User: The target is a viral histone-like protein, with this sequence: MKYKLVQKANPQDKSKKWYANAVNAGTVSQRAVAKNIAEKSSLTVGDIANVIENLLEEMPKELIEGKSVKLGDFGTFRLSLSSEGVGNEKDFNATKIKGAKVIFTPGVALKKALSDIKYERE

The starting minibinder is: SSEEREELEELKDEALSRLVPILAEVMEENEEEEEDEDEYEVSEETFRTLAALAAAPILASEALASS

Structure prediction before any mutation:
């Protein structure tokens, strides 16, 4: 992973320290992911892309039902609600719910990969 | 065959290497707003990318194991 240095000043004593920030290497499309993976397997790009499309269609249906979706050792997805608060329980109604947010919990394989990161200065 | 299993391990490593920078950015964004937790809010686009990256090698693994 590439990183860059950013200097931040402490407002109290005006000392400056250097910190590392991740360098965004770009964005990878779903189709590009399928192509790269297909090149390393006996599956075609079309097969992988089709399965991915169906998975991405089905996962929201399970999440909306309040279920968690676990993808092996990579991680788990669930919804969390965002709402306005009320001072009295009887004043709460569904219109106070602003929406749902997707929450990701990394699995053991992903956590291990994070701990094994090799950093390279930009 | 042993070649197919080696290729599958490379697929898993490839998926992990692409997932790491995405998660690192998510962790950095969450850390700036709140204290670190073992759960991270992700955008819809990030959810779709993470899910696709995580699912593809798992599905390839299942296909290989059944052949």
């Amino acid at each position: 992973m590439k990183y860059k240095l950013v200097q931040k000043a402490n407002p109290q004593d005006k000392s400056k320290k250097w910190y590392a920030n991740a360098v965004n290497a770009g964005t990878v499309s779903q189709r590009a992911v399928a192509k790269n993976i297909a090149e390393k397997s006996s599956l075609t790009v079309g097969d992988i892309a089709n399965v991915i499309e169906n998975l991405l269609e089905e996962m929201p249906k399970e999440l909306i039902e309040g279920k968690s979706v676990k993808l092996g050792d990579f991680g788990t997805f669930r919804l969390s609600l965002s709402s306005e608060g009320v001072g009295n329980e009887k004043d709460f109604n569904a219109t106070k719910i602003k929406g749902a947010k997707v929450i990701f919990t990394p699995g053991v394989a992903l956590k291990k990969a994070l701990s094994d990161i090799k950093y390279e200065r930009e | 065959s042993s070649e197919e299993r080696e290729e599958l391990e490379e697929l898993k490593d490839e998926a992990l290497s692409r997932l790491v920078p995405i998660l690192a950015e998510v962790m950095e964004e969450n850390e700036e707003e709140e204290e670190d937790e073992d759960e991270y809010e992700v955008s819809e686009e990030t959810f779709r990318t993470l899910a696709a990256l995580a699912a593809a090698p798992i599905l390839a693994s299942e296909a290989l194991a059944s052949s």

Advisor: All structures and binding effects here are model predictions, and none is an experimental finding.

User: The first trial makes L23M and E32G in the binder. Leu23, in helix 1, rests against the target's Phe104, Pro106, Leu110 and Leu114, while loop residue Glu32 has no lasting contact. What happens?

Advisor: Predicted affinity increases, and both substitutions are kept. Met23 meets the same residues and Gly32 stays free. Flexible methionine may fit this hydrophobic patch better, though the contacts don't settle which change helps.

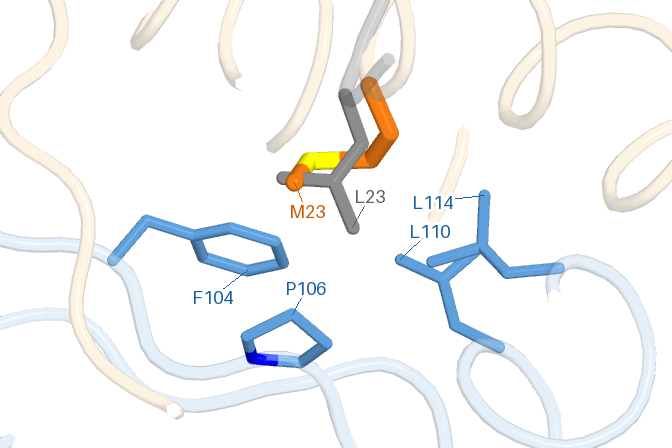
L23M beside target Phe104, Pro106, Leu110 and Leu114, with the old side chain gray, the new one orange and target residues blue. In every panel, a dashed line is a polar contact in that particular model; only those that persist from model to model count as bonds in the text.

User: What about adding D38G, E41V and A55L? Loop residues Asp38 and Glu41 form salt bridges with target Lys111 and Lys101, and Ala55 in helix 2 grazes target Leu55 and Leu71.

Advisor: The set is predicted to improve binding and carries forward. Both bridges go, but Val41 lies against target Lys101 and Ile103, and the binder's Leu55 reaches both leucines properly. Added hydrophobic contact plausibly outweighs the lost charge pairs.

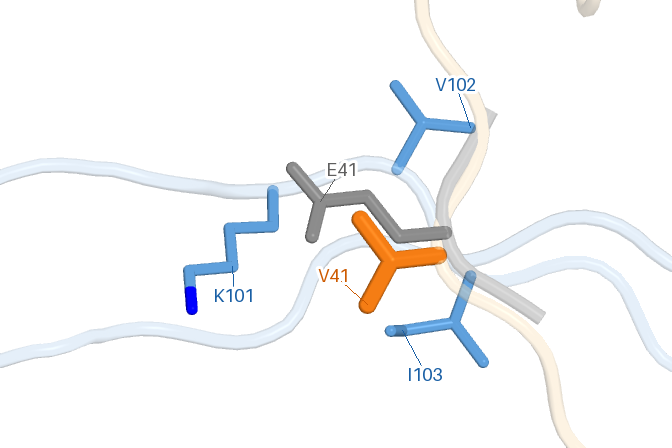
E41V with target Lys101, Val102 and Ile103.

User: Next come L19P and L53Y. Leu19 in helix 1 touches target Phe74, and Leu53 in helix 2 touches target Val33.

Advisor: These are predicted to weaken binding greatly. Both new residues touch Phe74, but the binder's Leu16 loses target Leu110. Proline lacks the backbone hydrogen a helix needs, making it the likelier cause.

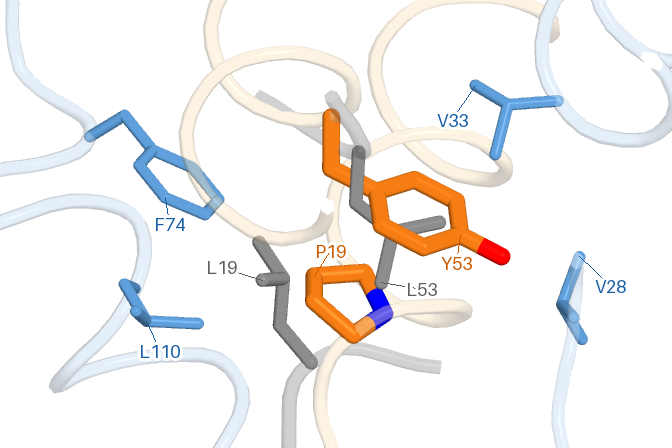
L53Y and L19P with target Val28, Val33, Phe74 and Leu110.

User: And A24V with A60D? Ala24 in helix 1 contacts target Met1, and Ala60 in helix 2 skims target Ile37.

Advisor: Predicted affinity decreases. Val24 still meets only Met1, and Asp60 brushes target Ile37, Lys40 and Ser41. A charge beside isoleucine may be costly, and neither new residue favors a helix.

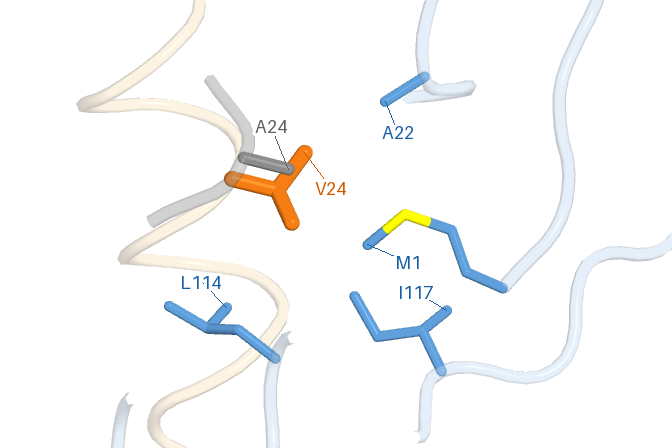
A24V with target Met1, Ala22, Leu114 and Ile117.

User: Suppose Ala24 gets A24L instead, alongside P57V. Pro57 in helix 2 sits against target Phe74.

Advisor: This pair is predicted to be advantageous and joins the best design so far. The pose shifts, with Leu24 reaching target Leu114 and Ile117, and the binder's Leu11 meeting target Val45 and Ile48. Val57 keeps Phe74. Leucine's reach, a more regular helix without proline, or both could explain it.

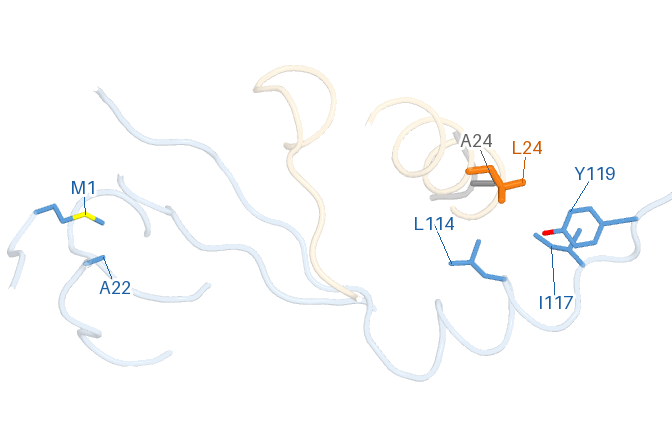
A24L with target Met1, Ala22, Leu114, Ile117 and Tyr119.

User: How do T49S and E62A fare in helix 2? Thr49 has no stable partner, while Glu62 forms a salt bridge with target Arg31 and lies along Ala34 and Lys35.

Advisor: They are predicted to impair binding. Neither new residue holds the target, and the binder's Ile58 also loses Arg31. Removing an acid from this basic patch is the probable cost.

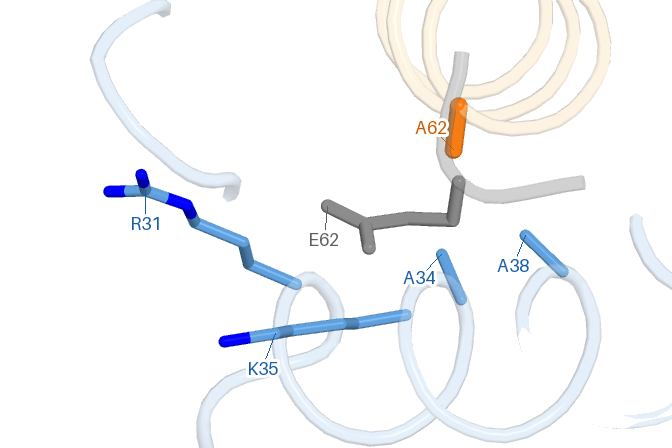
E62A with target Arg31, Ala34, Lys35 and Ala38.

User: Now take L11F and L59D. Leu11 in helix 1 contacts target Val45 and Ile48, and Leu59 in helix 2 nestles among target Ala34, Ile48, Val51 and Ile52.

Advisor: Predicted affinity decreases sharply. The binder repositions, Phe11 moves to target Asn36 and Lys40, and Asp59 only skirts Ile37 and Ser41. That hydrophobic pocket probably cannot accommodate a charge.

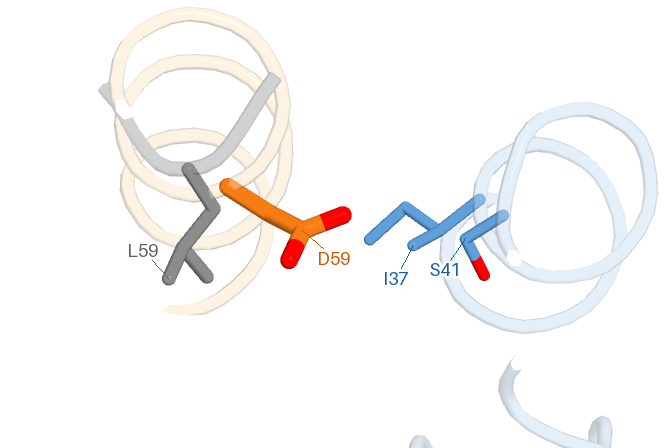
L59D near target Ile37 and Ser41, with the old binder overlaid on the new pose.

User: What if E62A comes with E4Q and E6R? In helix 1, Glu4 lightly touches target Ser42 and Thr44, and Glu6 has no regular contact.

Advisor: The combination is predicted to be damaging. Gln4 settles against Thr44 and Arg6 stays free, but Ala62 cannot pair with target Arg31. A second decline with E62A points toward that glutamate, without isolating it.

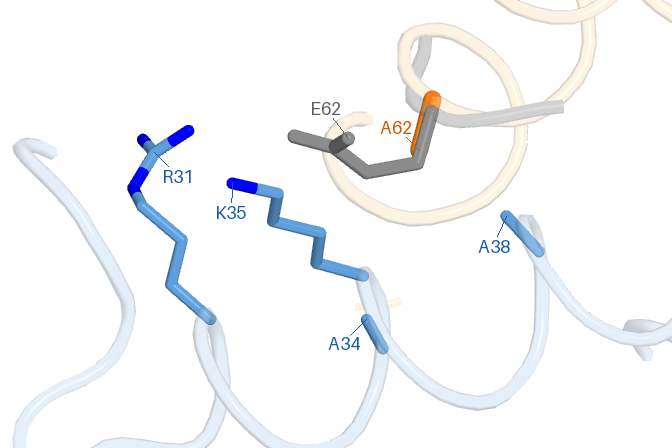
E62A with target Arg31, Ala34, Lys35 and Ala38.

User: Another trial combines E7A and L59S. Glu7 in helix 1 grazes target Val45, and Leu59 occupies the pocket around target Val51.

Advisor: Binding is predicted to weaken severely. The pose changes, Ala7 brushes target Lys40, and Ser59 has no lasting partner. Serine is uncharged, so losing leucine's hydrophobic bulk may be the problem it shares with aspartate.

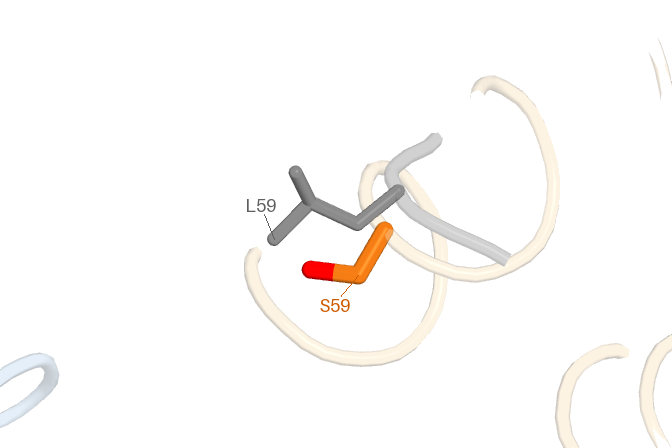
L59S, with the old binder overlaid on the new pose and no target residue near enough to draw.

User: What of L24Y and E62N? Leu24 leans on target Leu114 and Ile117, and Glu62 pairs with target Arg31.

Advisor: Predicted affinity goes down. Tyr24 keeps Ile117 and hydrogen-bonds to target Tyr119 but gives up Leu114, while Asn62 disengages. The new bond apparently does not repay those losses.

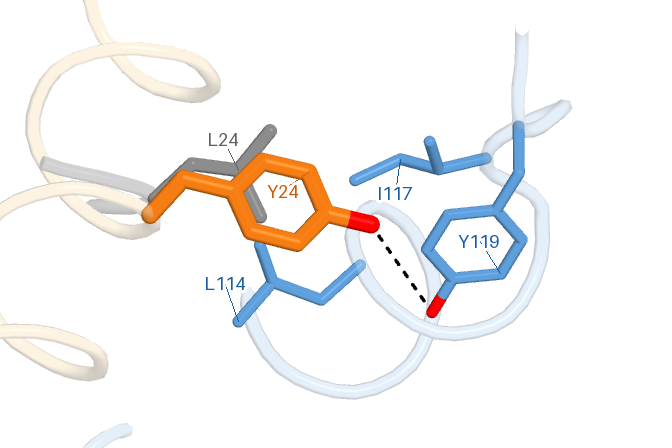
L24Y with target Leu114, Ile117 and Tyr119.

User: Consider E39P, L55Y and E62M. Loop residue Glu39 bridges to target Arg78 and touches Ile103, the binder's Leu55 contacts target Gln30, Ile52, Leu55 and Leu71, and Glu62 bridges to target Arg31.

Advisor: Together they are predicted to be highly damaging. No reliable placement of the binder emerges, so new contacts cannot be read. Removing acidic partners for the arginines and crowding a leucine site with tyrosine could each contribute.

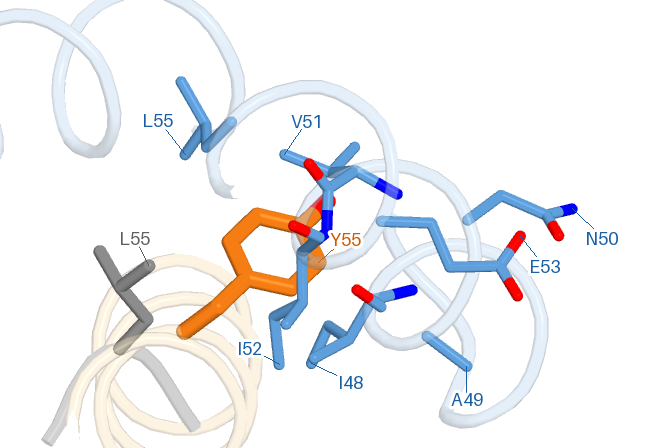
L55Y overlaid on the earlier design's pose, near target Ile48, Val51, Ile52 and Leu55.

User: How about M23Y, A52L and S66D? Met23 sits in the patch around target Pro106. In helix 2, Ala52 skims target Ile52 and Leu56, and Ser66 skims target Ala38 and Glu39.

Advisor: A large decrease in affinity is predicted. In an altered pose, Tyr23 loses Pro106, Leu52 meets target Gln30 and Ile52, and Asp66 makes no steady contact. The larger side chains may displace the binder, and target Glu39 may repel the aspartate.

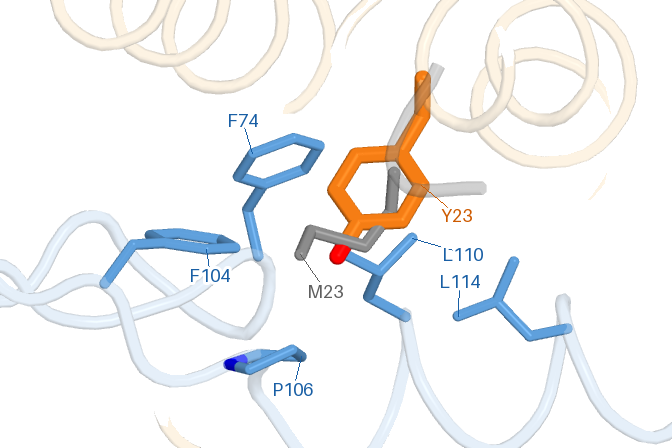
M23Y with target Phe74, Phe104, Pro106, Leu110 and Leu114, with the old binder overlaid on the new pose.

User: And E7M with L8Y in helix 1? Glu7 grazes target Val45, and Leu8 lightly touches target Leu43, Thr44, Val45 and Ile48.

Advisor: The pair is predicted to impair binding. Met7 brushes target Lys40 and Ser41, Tyr8 finds no partner, and the binder's Leu11 leaves Val45 and Ile48. Tyrosine may be too bulky for this edge.

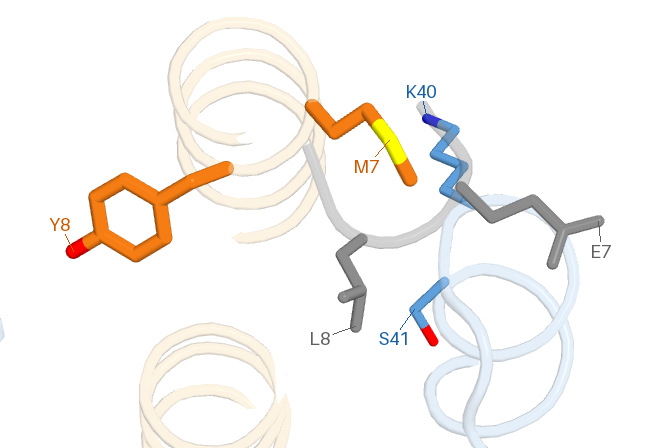
L8Y and E7M near target Lys40 and Ser41, with the old binder overlaid on the new pose.

User: What does L8Y do with Y40F and F47V? Loop residue Tyr40 touches target Pro106 and hydrogen-bonds to Phe104, backbone to backbone. Phe47 in helix 2 contacts target Met59, Leu63, Phe77 and Val102.

Advisor: Predicted affinity decreases steeply, and the pose moves. Tyr8 meets target Ser41 and Phe40 preserves tyrosine's contacts, but Val47 loses Met59 and Leu63. An underfilled pocket probably adds to any cost of Tyr8.

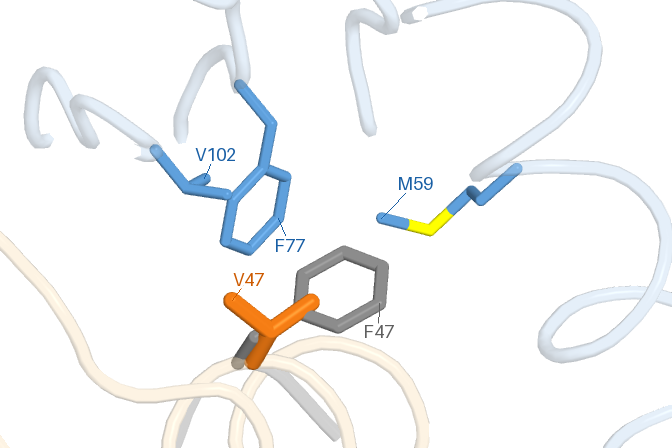
F47V with target Met59, Phe77 and Val102, with the old binder overlaid on the new pose.

User: Next are P21R, E33I and S66A. Pro21 in helix 1 and Glu33 in the loop have no steady contacts, and Ser66 skims target Ala38 and Glu39.

Advisor: These are predicted to strengthen binding and are retained. Ala66 fits against Ala38, while Arg21 and Ile33 remain unengaged. The small nonpolar contact may help, as may relieving helix 1 of a proline.

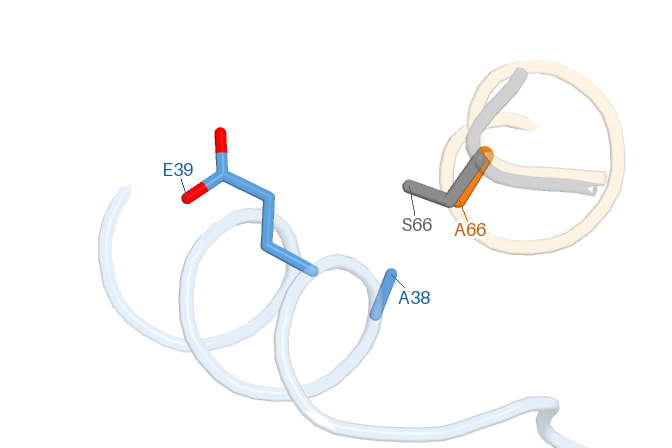
S66A with target Ala38 and Glu39.

User: What about L55F and E62D? The binder's Leu55 contacts target Gln30, Ile52, Leu55 and Leu71, and Glu62 now lies along target Ala34 and Lys35.

Advisor: They are predicted to weaken binding. Phe55 gains target Val51 but loses Gln30 and Leu71, Asp62 disengages, and the binder's Leu59 loses part of its pocket. The ring may fit poorly, and aspartate may be too short despite its charge.

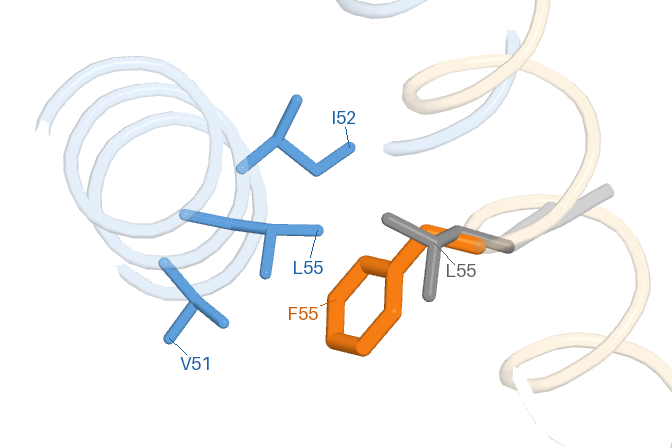
L55F with target Val51, Ile52 and Leu55.

User: Which design is best overall, and what does this target want?

Advisor: The design carrying L23M, E32G, D38G, E41V, A55L, A24L, P57V, P21R, E33I and S66A has a confidently modelled interface and far better predicted binding than the start: SSEEREELEELKDEALSRLVRIMLEVMEENEGIEEDEGEYVVSEETFRTLAALALAVILASEALAAS

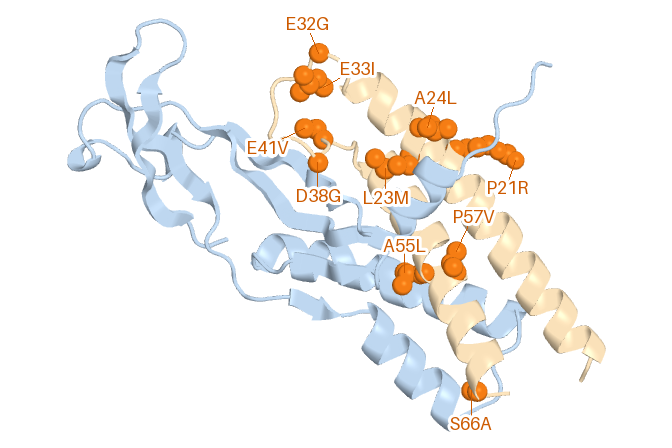
The final complex, with the target pale blue, the binder pale orange and side chains that differ from the start as orange spheres.

The predictions favor a broad hydrophobic interface, although no substitution is assessed alone. In binder helix 1, they favor Leu11 against target Val45 and Ile48, and flexible or aliphatic Met23 and Leu24 around target Leu114. In helix 2, they favor aromatic Phe47 beside target Met59 and Phe77, leucine at 55 against target Leu71, leucine at 59 against target Val51 and Ile52, and small Ala66 against target Ala38.

The binder's loop pairs its backbone at Tyr40 and Val42 with target Phe104 and Val102, while its Glu39 bridges to target Arg78. Glutamate is also preferred at binder position 62, beside target Arg31 and Lys35, since every variant replacing it fares worse.

The predictions argue against helical prolines, polar residues at binder position 59, a smaller side chain at 47, and aromatic rings at 8, 23, 24 or 55.